# Binder replacements against a DUF3806 domain-containing protein

The target was a DUF3806 domain-containing protein from Bacillota.

Target sequence: MGLLDRLRREERPTLLGDISKAEAWLVQNMNAAGYPLDGTIESFRELDRFFDEQSRPGGLLADGKPGSKLFAVGSYMGQVFVRRLGGVWETDDSDPAGEVNIAVRLPDGSLVWPVQRAMKRLRNGAEDGLYVYGRFAKERSAQ

Starting minibinder: NEELDEDEAEEAAREEVTRLFYEFFDAFREDPDSPEAEEKYDEFMEALEESGFAPFLLHGFHNKLLSQDLEGLEEAFEWIM

This is the structural model for those sequences.
């Protein structure tokens, strides 16, 4: 019995499982680094501060490949949308790009893609802010 | 100093995990069901877990393994690191 047969028999990881682990990991590590995350839209200010300070040479977002941190930031924001705004995760475990495409369905029926937003934040800077993103999601959810 | 030692330790861990990934990758490309591929998989996964790098993103990595999408597997590893 080889590796592929072994992996087929094991319980498969899911995007929802990865989201939960990524959120917990981010909260622990961001708090330890001095960026308090408390599960509120307001805490997205700390995410913006993290991107501003840590995208510089030698920062946590500048060294290596930041993809796992981007997934974690997106997972955190999406969990806040779920818990605070009444959003629902929509994930597709068969999607080869599922990590990038995790989405939250807001109460008004619209979709948001928080990992893609985090990627834009890193690429474009403050014009794709995360706090303002959270405020827009809140406004849409109130309608 | 303490900050330099931590940075050097993290970089050494990243280099080691990357080395083990590509040892696994090469064995997996040659024969995914070989005993070597399975042994290298276990070594890589243990090193990844011990390194403190992201303990998540397993869904994408696992799907690429099962589909034998080698280019996608390498991309998924880059996301983990």
């Amino acid at each position: 019995m080889g590796l592929l047969d072994r992996l087929r028999r094991e319980e498969r990881p899911t995007l929802l499982g990865d989201i939960s682990k990524a959120e917990a990991w981010l909260v622990q590590n961001m708090n330890a680094a001095g960026y308090p995350l408390d599960g509120t839209i307001e805490s997205f200010r700390e995410l913006d501060r993290f991107f501003d300070e840590q995208s510089r040479p030698g920062g946590l977002l500048a060294d290596g490949k930041p993809g796992s941190k981007l997934f974690a930031v997106g997972s955190y924001m999406g969990q806040v949308f779920v818990r605070r705004l009444g959003g629902v995760w929509e994930t597709d475990d068969s999607d080869p790009a599922g990590e990038v495409n995790i989405a939250v369905r807001l109460p008004d029926g619209s979709l948001v893609w928080p990992v893609q937003r985090a990627m834009k934040r890193l690429r474009n800077g403050a014009e794709d802010g995360l706090y303002v993103y959270g405020r827009f999601a809140k406004e849409r959810s109130a309608q | 100093n303490e900050e330099l030692d931590e940075d050097e330790a993290e970089e050494a861990a990243r280099e080691e995990v990357t080395r083990l990934f590509y040892e696994f990758f090469d064995a997996f490309r040659e024969d995914p069901d070989s005993p070597e591929a399975e042994e290298k998989y276990d070594e890589f996964m243990e090193a990844l877990e011990e390194s403190g790098f992201a303990p998540f993103l397993l869904h994408g990595f696992h799907n690429k393994l099962l589909s034998q999408d080698l280019e996608g597997l390498e991309e998924a590893f880059e996301w983990i690191m």

All structures and effects on binding described here came from computational prediction, not from laboratory measurement.

## Arg60 and Tyr62

Arginine in place of the binder's Gly60, with tyrosine in place of His62, increased predicted affinity. Arg60 kept glycine's backbone hydrogen bond to target Glu99 and added packing and a salt bridge. His62 had rested on target Pro13, whereas the larger tyrosine also reached Leu7 and Arg12 and hydrogen-bonded to the Leu7 backbone. Either replacement could have helped, and both were carried forward.

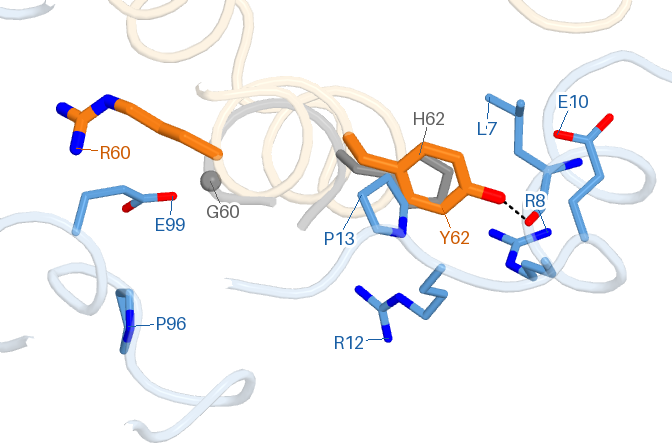
Arg60 and Tyr62 near target Glu99, Leu7 and Pro13, with old side chains gray, new ones orange and target residues blue. Throughout, dashed lines are the polar contacts of just the one model drawn; a bond that most other predictions lack is treated as absent in the text.

## Tyr33 and Tyr38

Tyrosines in place of Asp33 and Glu38 were computed to be highly unfavorable. Both rings found packing near the target's N-terminus, but Asp33's hydrogen bonds to the target backbone at Leu3 and Leu4 disappeared, as did Glu38's salt bridge to target Arg6. Packing apparently could not compensate, and the pair was dropped.

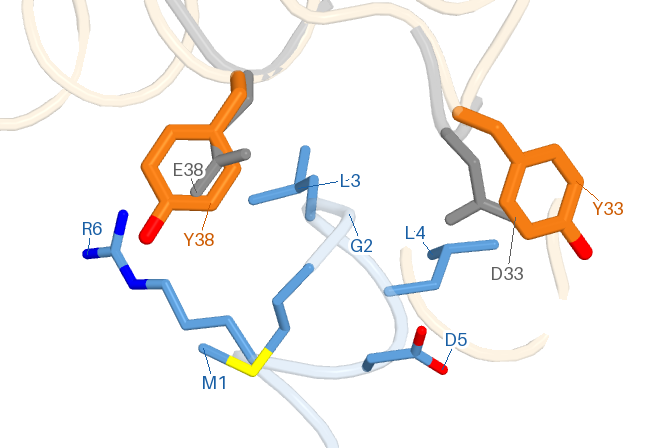
Tyr33 and Tyr38 with target Leu3, Leu4 and Arg6.

## Arg28, Tyr56 and Glu59

With arginine in place of Phe28, tyrosine in place of Phe56 and glutamate in place of His59, predicted affinity was far lower. No reliable arrangement of the complex emerged, and none was kept of the three replacements. Possibly, charge suited neither Phe28's spot on target Leu3 and Leu4 nor, when negative, His59's acidic surroundings.

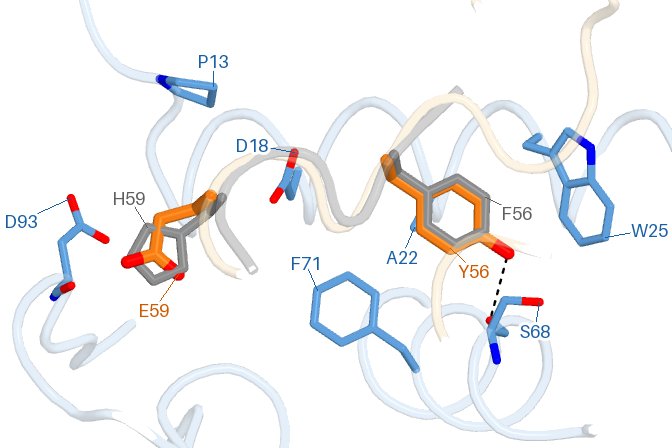
Tyr56 and Glu59 with target Trp25, Asp18 and Asp93.

## Gly54, Arg59 and Glu79

A design with glycine in place of Ala54, arginine in place of His59 and glutamate in place of Trp79 was expected to be a stronger binder. Arg59 retained histidine's packing, turned its hydrogen bond to target Glu99 into a salt bridge and also bonded to the target's Asp95 backbone, as befits a long, positive side chain. Glu79 lay against target Lys65, whereas tryptophan had met Gly67. Position 54 still only grazed target Trp25. Although the binder's Phe56 and Leu57 lost some contacts, this became the best design so far, with no single replacement isolated as the cause.

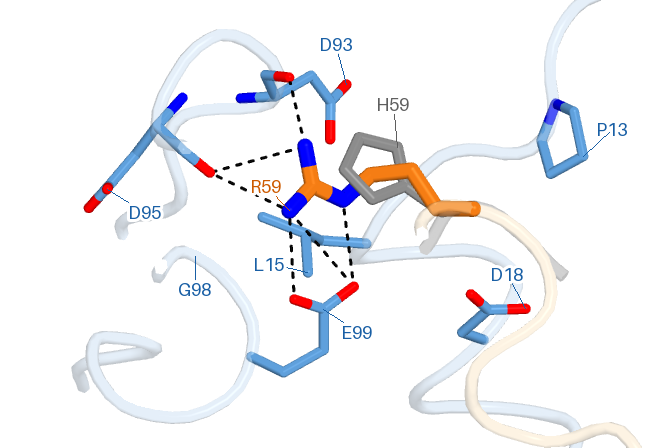
Arg59 with target Asp93, Asp95 and Glu99.

## Ser28 and Leu59

Predicted affinity decreased with serine in place of Phe28 and leucine in place of Arg59. The small serine lost hold of target Leu3 and Leu4. Leucine still packed, but could not bond to the target's Asp93 and Asp95 backbone or pair with Glu99. Neither was kept.

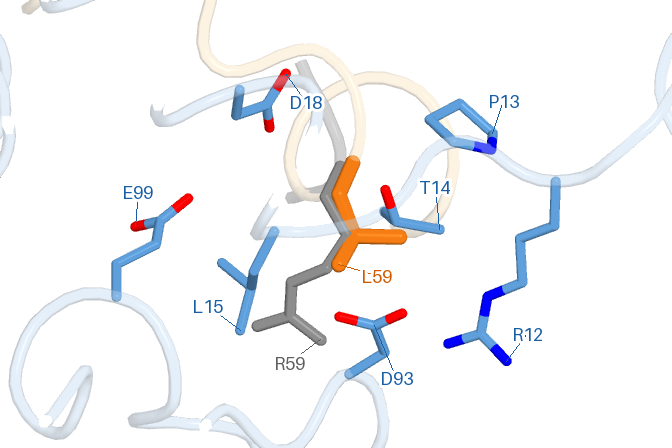
Leu59 with target Pro13, Asp93 and Glu99.

## Leu53

Leucine in place of Phe53 was predicted to be advantageous. Both side chains merely brushed target Trp25, so the contacts did not explain the gain. Leu53 joined the best design so far.

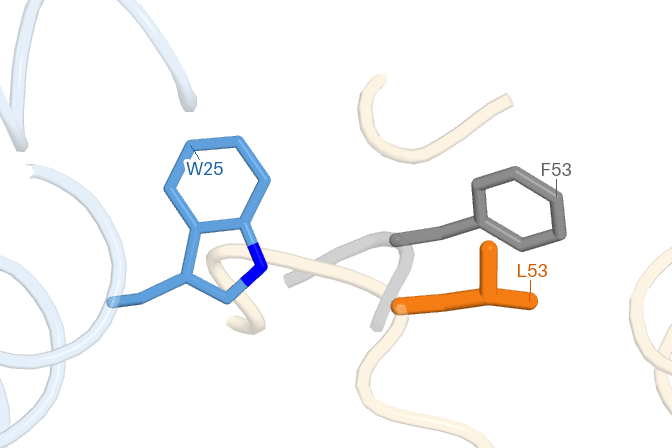
Leu53 with target Trp25.

## Ile41 and Glu42

Isoleucine in place of Tyr41 and glutamate in place of Asp42 were predicted to be tolerated, with little change either way. Ile41 kept target Leu3 but lost Leu7, while Glu42 preserved the salt bridge to target Arg6, suggesting that either acid could serve. The pair was not adopted.

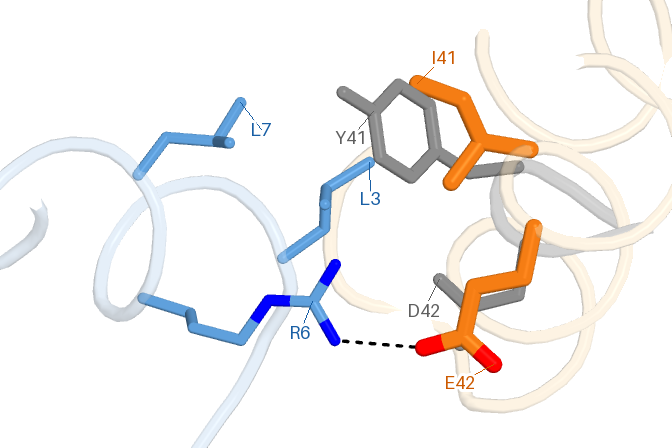
Ile41 and Glu42 with target Leu3, Arg6 and Leu7.

## Leu38, Ala54 and Lys59

Leucine in place of Glu38, alanine in place of Gly54 and lysine in place of Arg59 sharply decreased predicted affinity. Uncharged Leu38 forfeited the salt bridge to target Arg6. Lys59, though positive, lacked arginine's branched tip and lost its links to target Asp95 and Glu99. Ala54 remained peripheral. The polar losses plausibly outweighed a salt bridge regained by binder Arg60, and all three replacements were discarded.

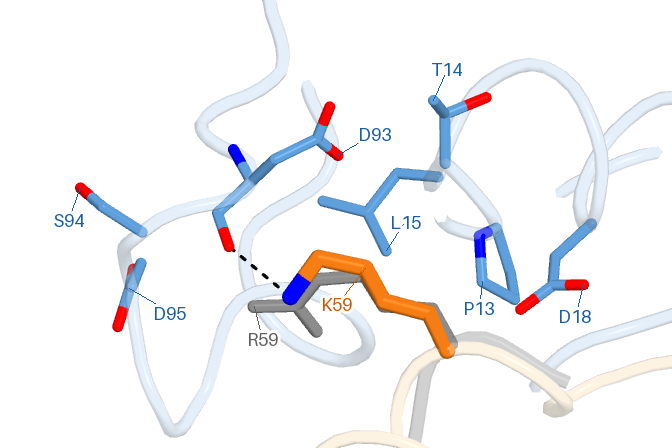
Lys59 with target Asp18, Asp93 and Asp95.

## Val54 and His60

Valine in place of Gly54 and histidine in place of Arg60 were predicted to be very damaging. The shorter His60 scarcely reached target Glu99. Val54 settled on target Trp25, while binder Pro55 ceded the target's Ala22 and Trp25 to its neighbor Phe56. Added bulk may have shifted the loop, and the design was set aside.

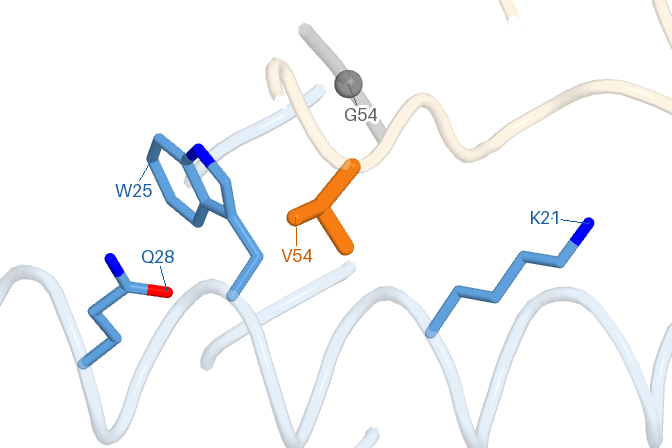
Val54 with target Lys21 and Trp25, the old binder overlaid on the new pose.

## Leu24 and Phe57

With leucine in place of Phe24 and phenylalanine in place of Leu57, the design was expected to be a weaker binder. Leu24 no longer held target Leu3. Phe57 gained contacts with target Asp18 and Glu99, but binder Pro55 again lost packing. Either loss might have mattered, and neither replacement stayed.

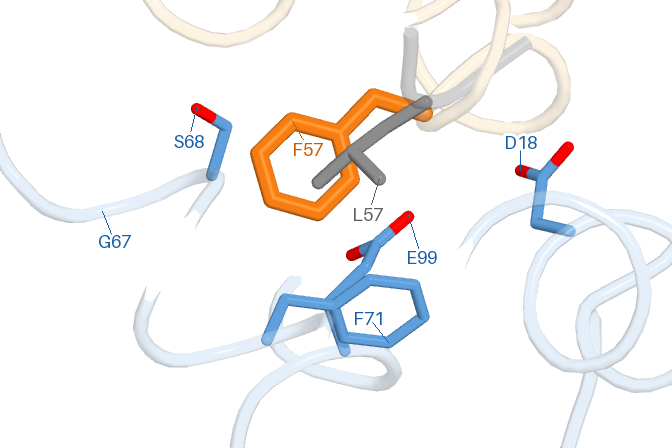
Phe57 with target Ser68, Phe71 and Glu99.

## Phe41 and Leu55

Phenylalanine in place of Tyr41 and leucine in place of Pro55 were computed to be unfavorable and were dropped. Phe41 still covered target Leu3 and Leu7. Pro55, however, had nestled among target Ala22, Trp25, Ser68, Lys69 and Ala72, whereas leucine only skimmed Lys21, making the loop the likelier cause.

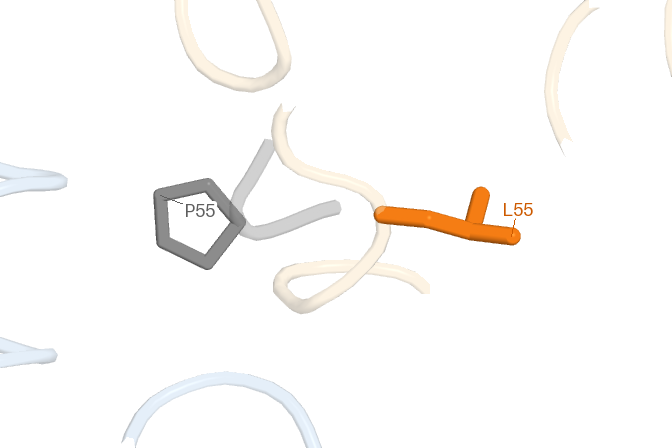
Leu55, with the old binder overlaid on the new pose.

## Ala55

Alanine in place of Pro55, on its own, lowered predicted affinity. It also vacated proline's niche, and the binder's Gly52 lost its backbone hydrogen bond to target Trp25. Proline's rigid ring probably shaped the loop as well as supplying packing, and Pro55 was retained.

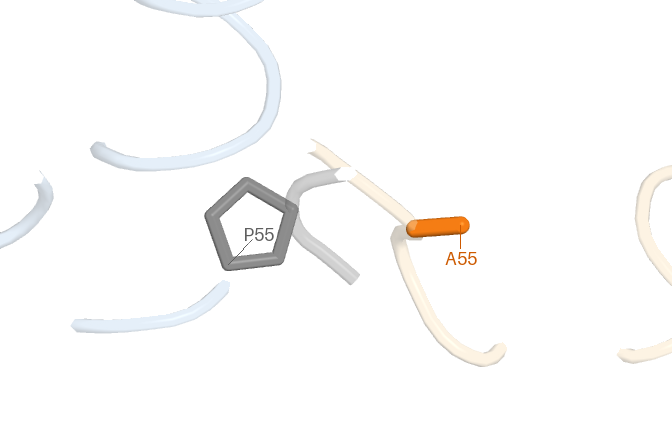
Ala55, with the old binder superimposed on the new pose.

## Ser55

Serine in place of Pro55 was predicted to be damaging and was not kept. The contacts changed as they had with alanine, with binder Phe56 moving onto target Lys21, Ala22 and Trp25. That resemblance pointed to the missing ring more than to serine's polarity.

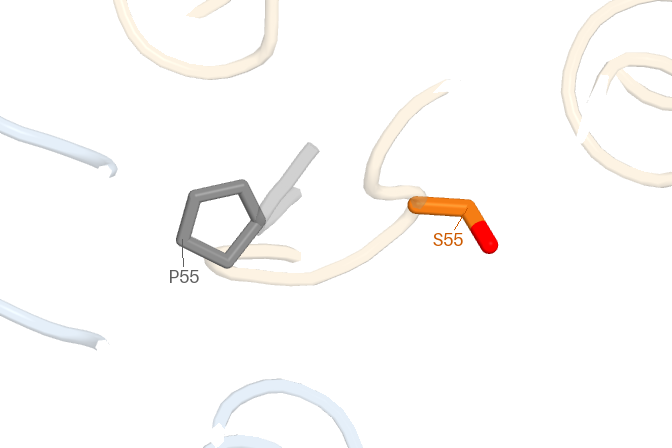
Ser55, with the old binder laid over the new pose.

## Leu55 and Ala65

Predicted affinity was lower with leucine in place of Pro55 and alanine in place of Leu65. Leu55 found no consistent partner, and the short Ala65 gave up close packing against target Leu7. Both seemed to erode nonpolar contact, and neither was carried forward.

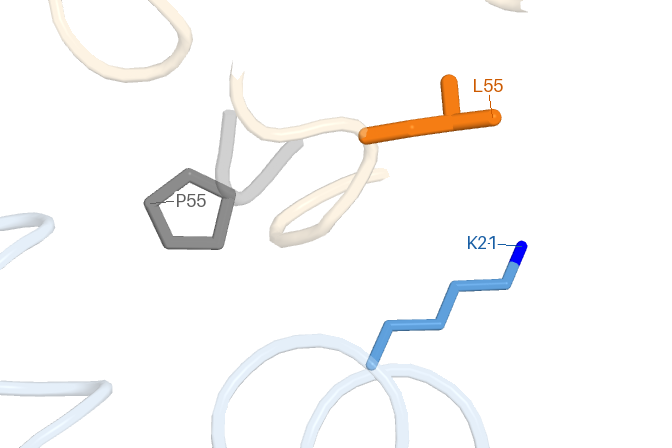
Leu55 with target Lys21, the old binder overlaid on the new pose.

## Gly37

Glycine in place of Ala37 was computed to be unfavorable, so alanine stayed. Only a faint touch on target Leu3 was lost. Glycine's flexibility may have loosened the binder helix that presented Glu38, Tyr41 and Asp42.

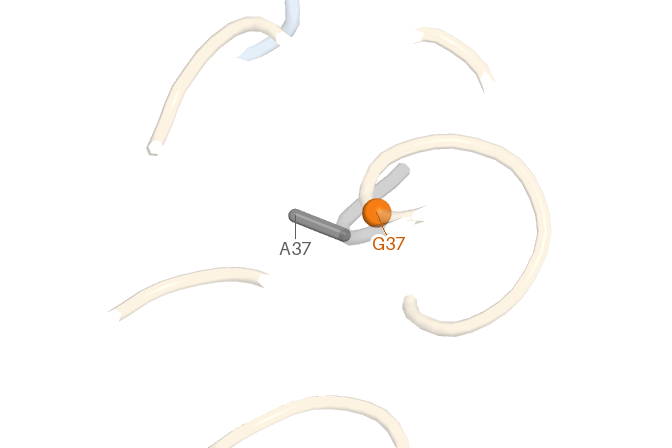
Glycine in place of the binder's Ala37.

## Phe54, Glu55 and Val62

Phenylalanine in place of Gly54, glutamate in place of Pro55 and valine in place of Tyr62 decreased predicted affinity. Phe54 made no lasting contact, and Glu55 left proline's niche. Val62 kept target Pro13 but, lacking tyrosine's reach and hydroxyl, lost Leu7 and a hydrogen bond to Glu10. Any of these could have contributed, and all were discarded.

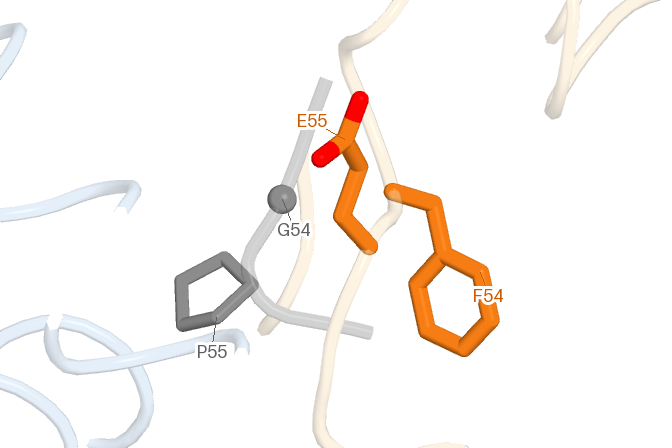
Phe54 and Glu55, with the old binder overlaid on the new pose.

## Phe41, Phe57 and Leu78

A design with phenylalanines in place of Tyr41 and Leu57 and leucine in place of Glu78 was expected to be a weaker binder and was set aside. Phe41 kept its packing, Phe57 added target Glu99, and position 78 remained marginal. Binder Pro55 lost target Lys69 and Ala72, hinting again that a ring at 57 disturbed the loop.

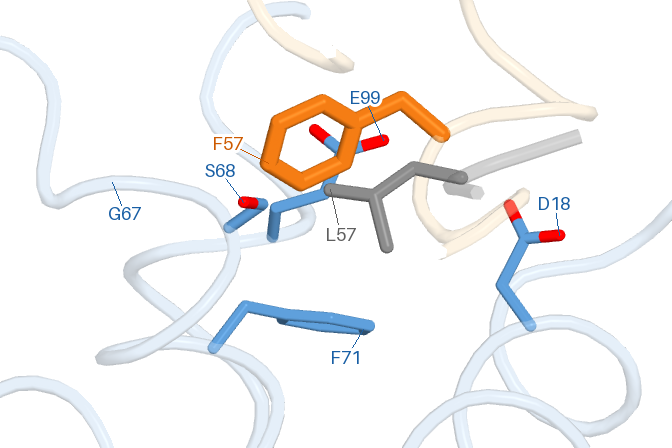
Phe57 with target Asp18, Phe71 and Glu99.

## Arg62

Arginine in place of Tyr62 made predicted affinity much lower, and tyrosine stayed. Although Arg62 bonded to the backbone of target Leu7, it lost packing there and the hydrogen bond to Glu10. It also sat close to target Arg12, probably causing repulsion, while binder Pro55 lost contacts too.

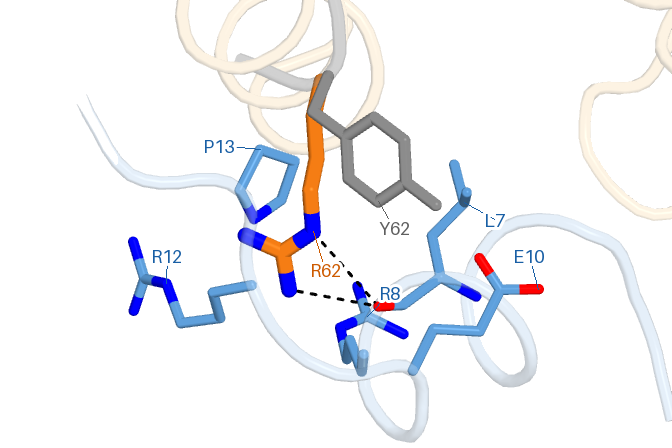
Arg62 with target Leu7, Glu10 and Arg12.

## The final design and what the predictions favored

The best design overall carried Leu53, Gly54, Arg59, Arg60, Tyr62 and Glu79. Its interface was modelled with confidence, and its predicted affinity was far higher than the starting design's.

Final sequence: NEELDEDEAEEAAREEVTRLFYEFFDAFREDPDSPEAEEKYDEFMEALEESGLGPFLLRRFYNKLLSQDLEGLEEAFEEIM

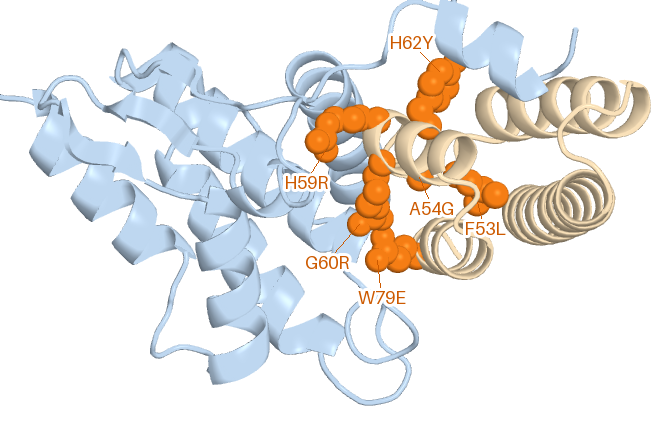
The final complex, with the target pale blue, the binder pale orange and changed side chains as orange spheres.

Around the target's Leu3, Leu4 and Leu7, the predictions favored large hydrophobic binder residues at 24, 28, 41 and 65, alongside Asp33 and acids at 38 and 42 facing target Arg6. Near target Glu99, they favored arginines at 59 and 60, although these were only changed alongside other positions. Tyrosine suited position 62, combining packing with a hydrogen bond. In the binder's loop, the preferred arrangement set Pro55 against target Trp25, flanked by Leu53, Gly54 and Leu57.

The clearest things to avoid, from single replacements, were giving up Pro55, placing arginine at 62 beside target Arg12, and putting glycine into the helix at 37. More tentatively, the predictions also disfavored added bulk at 54 or 57 and the loss of the acid at 38.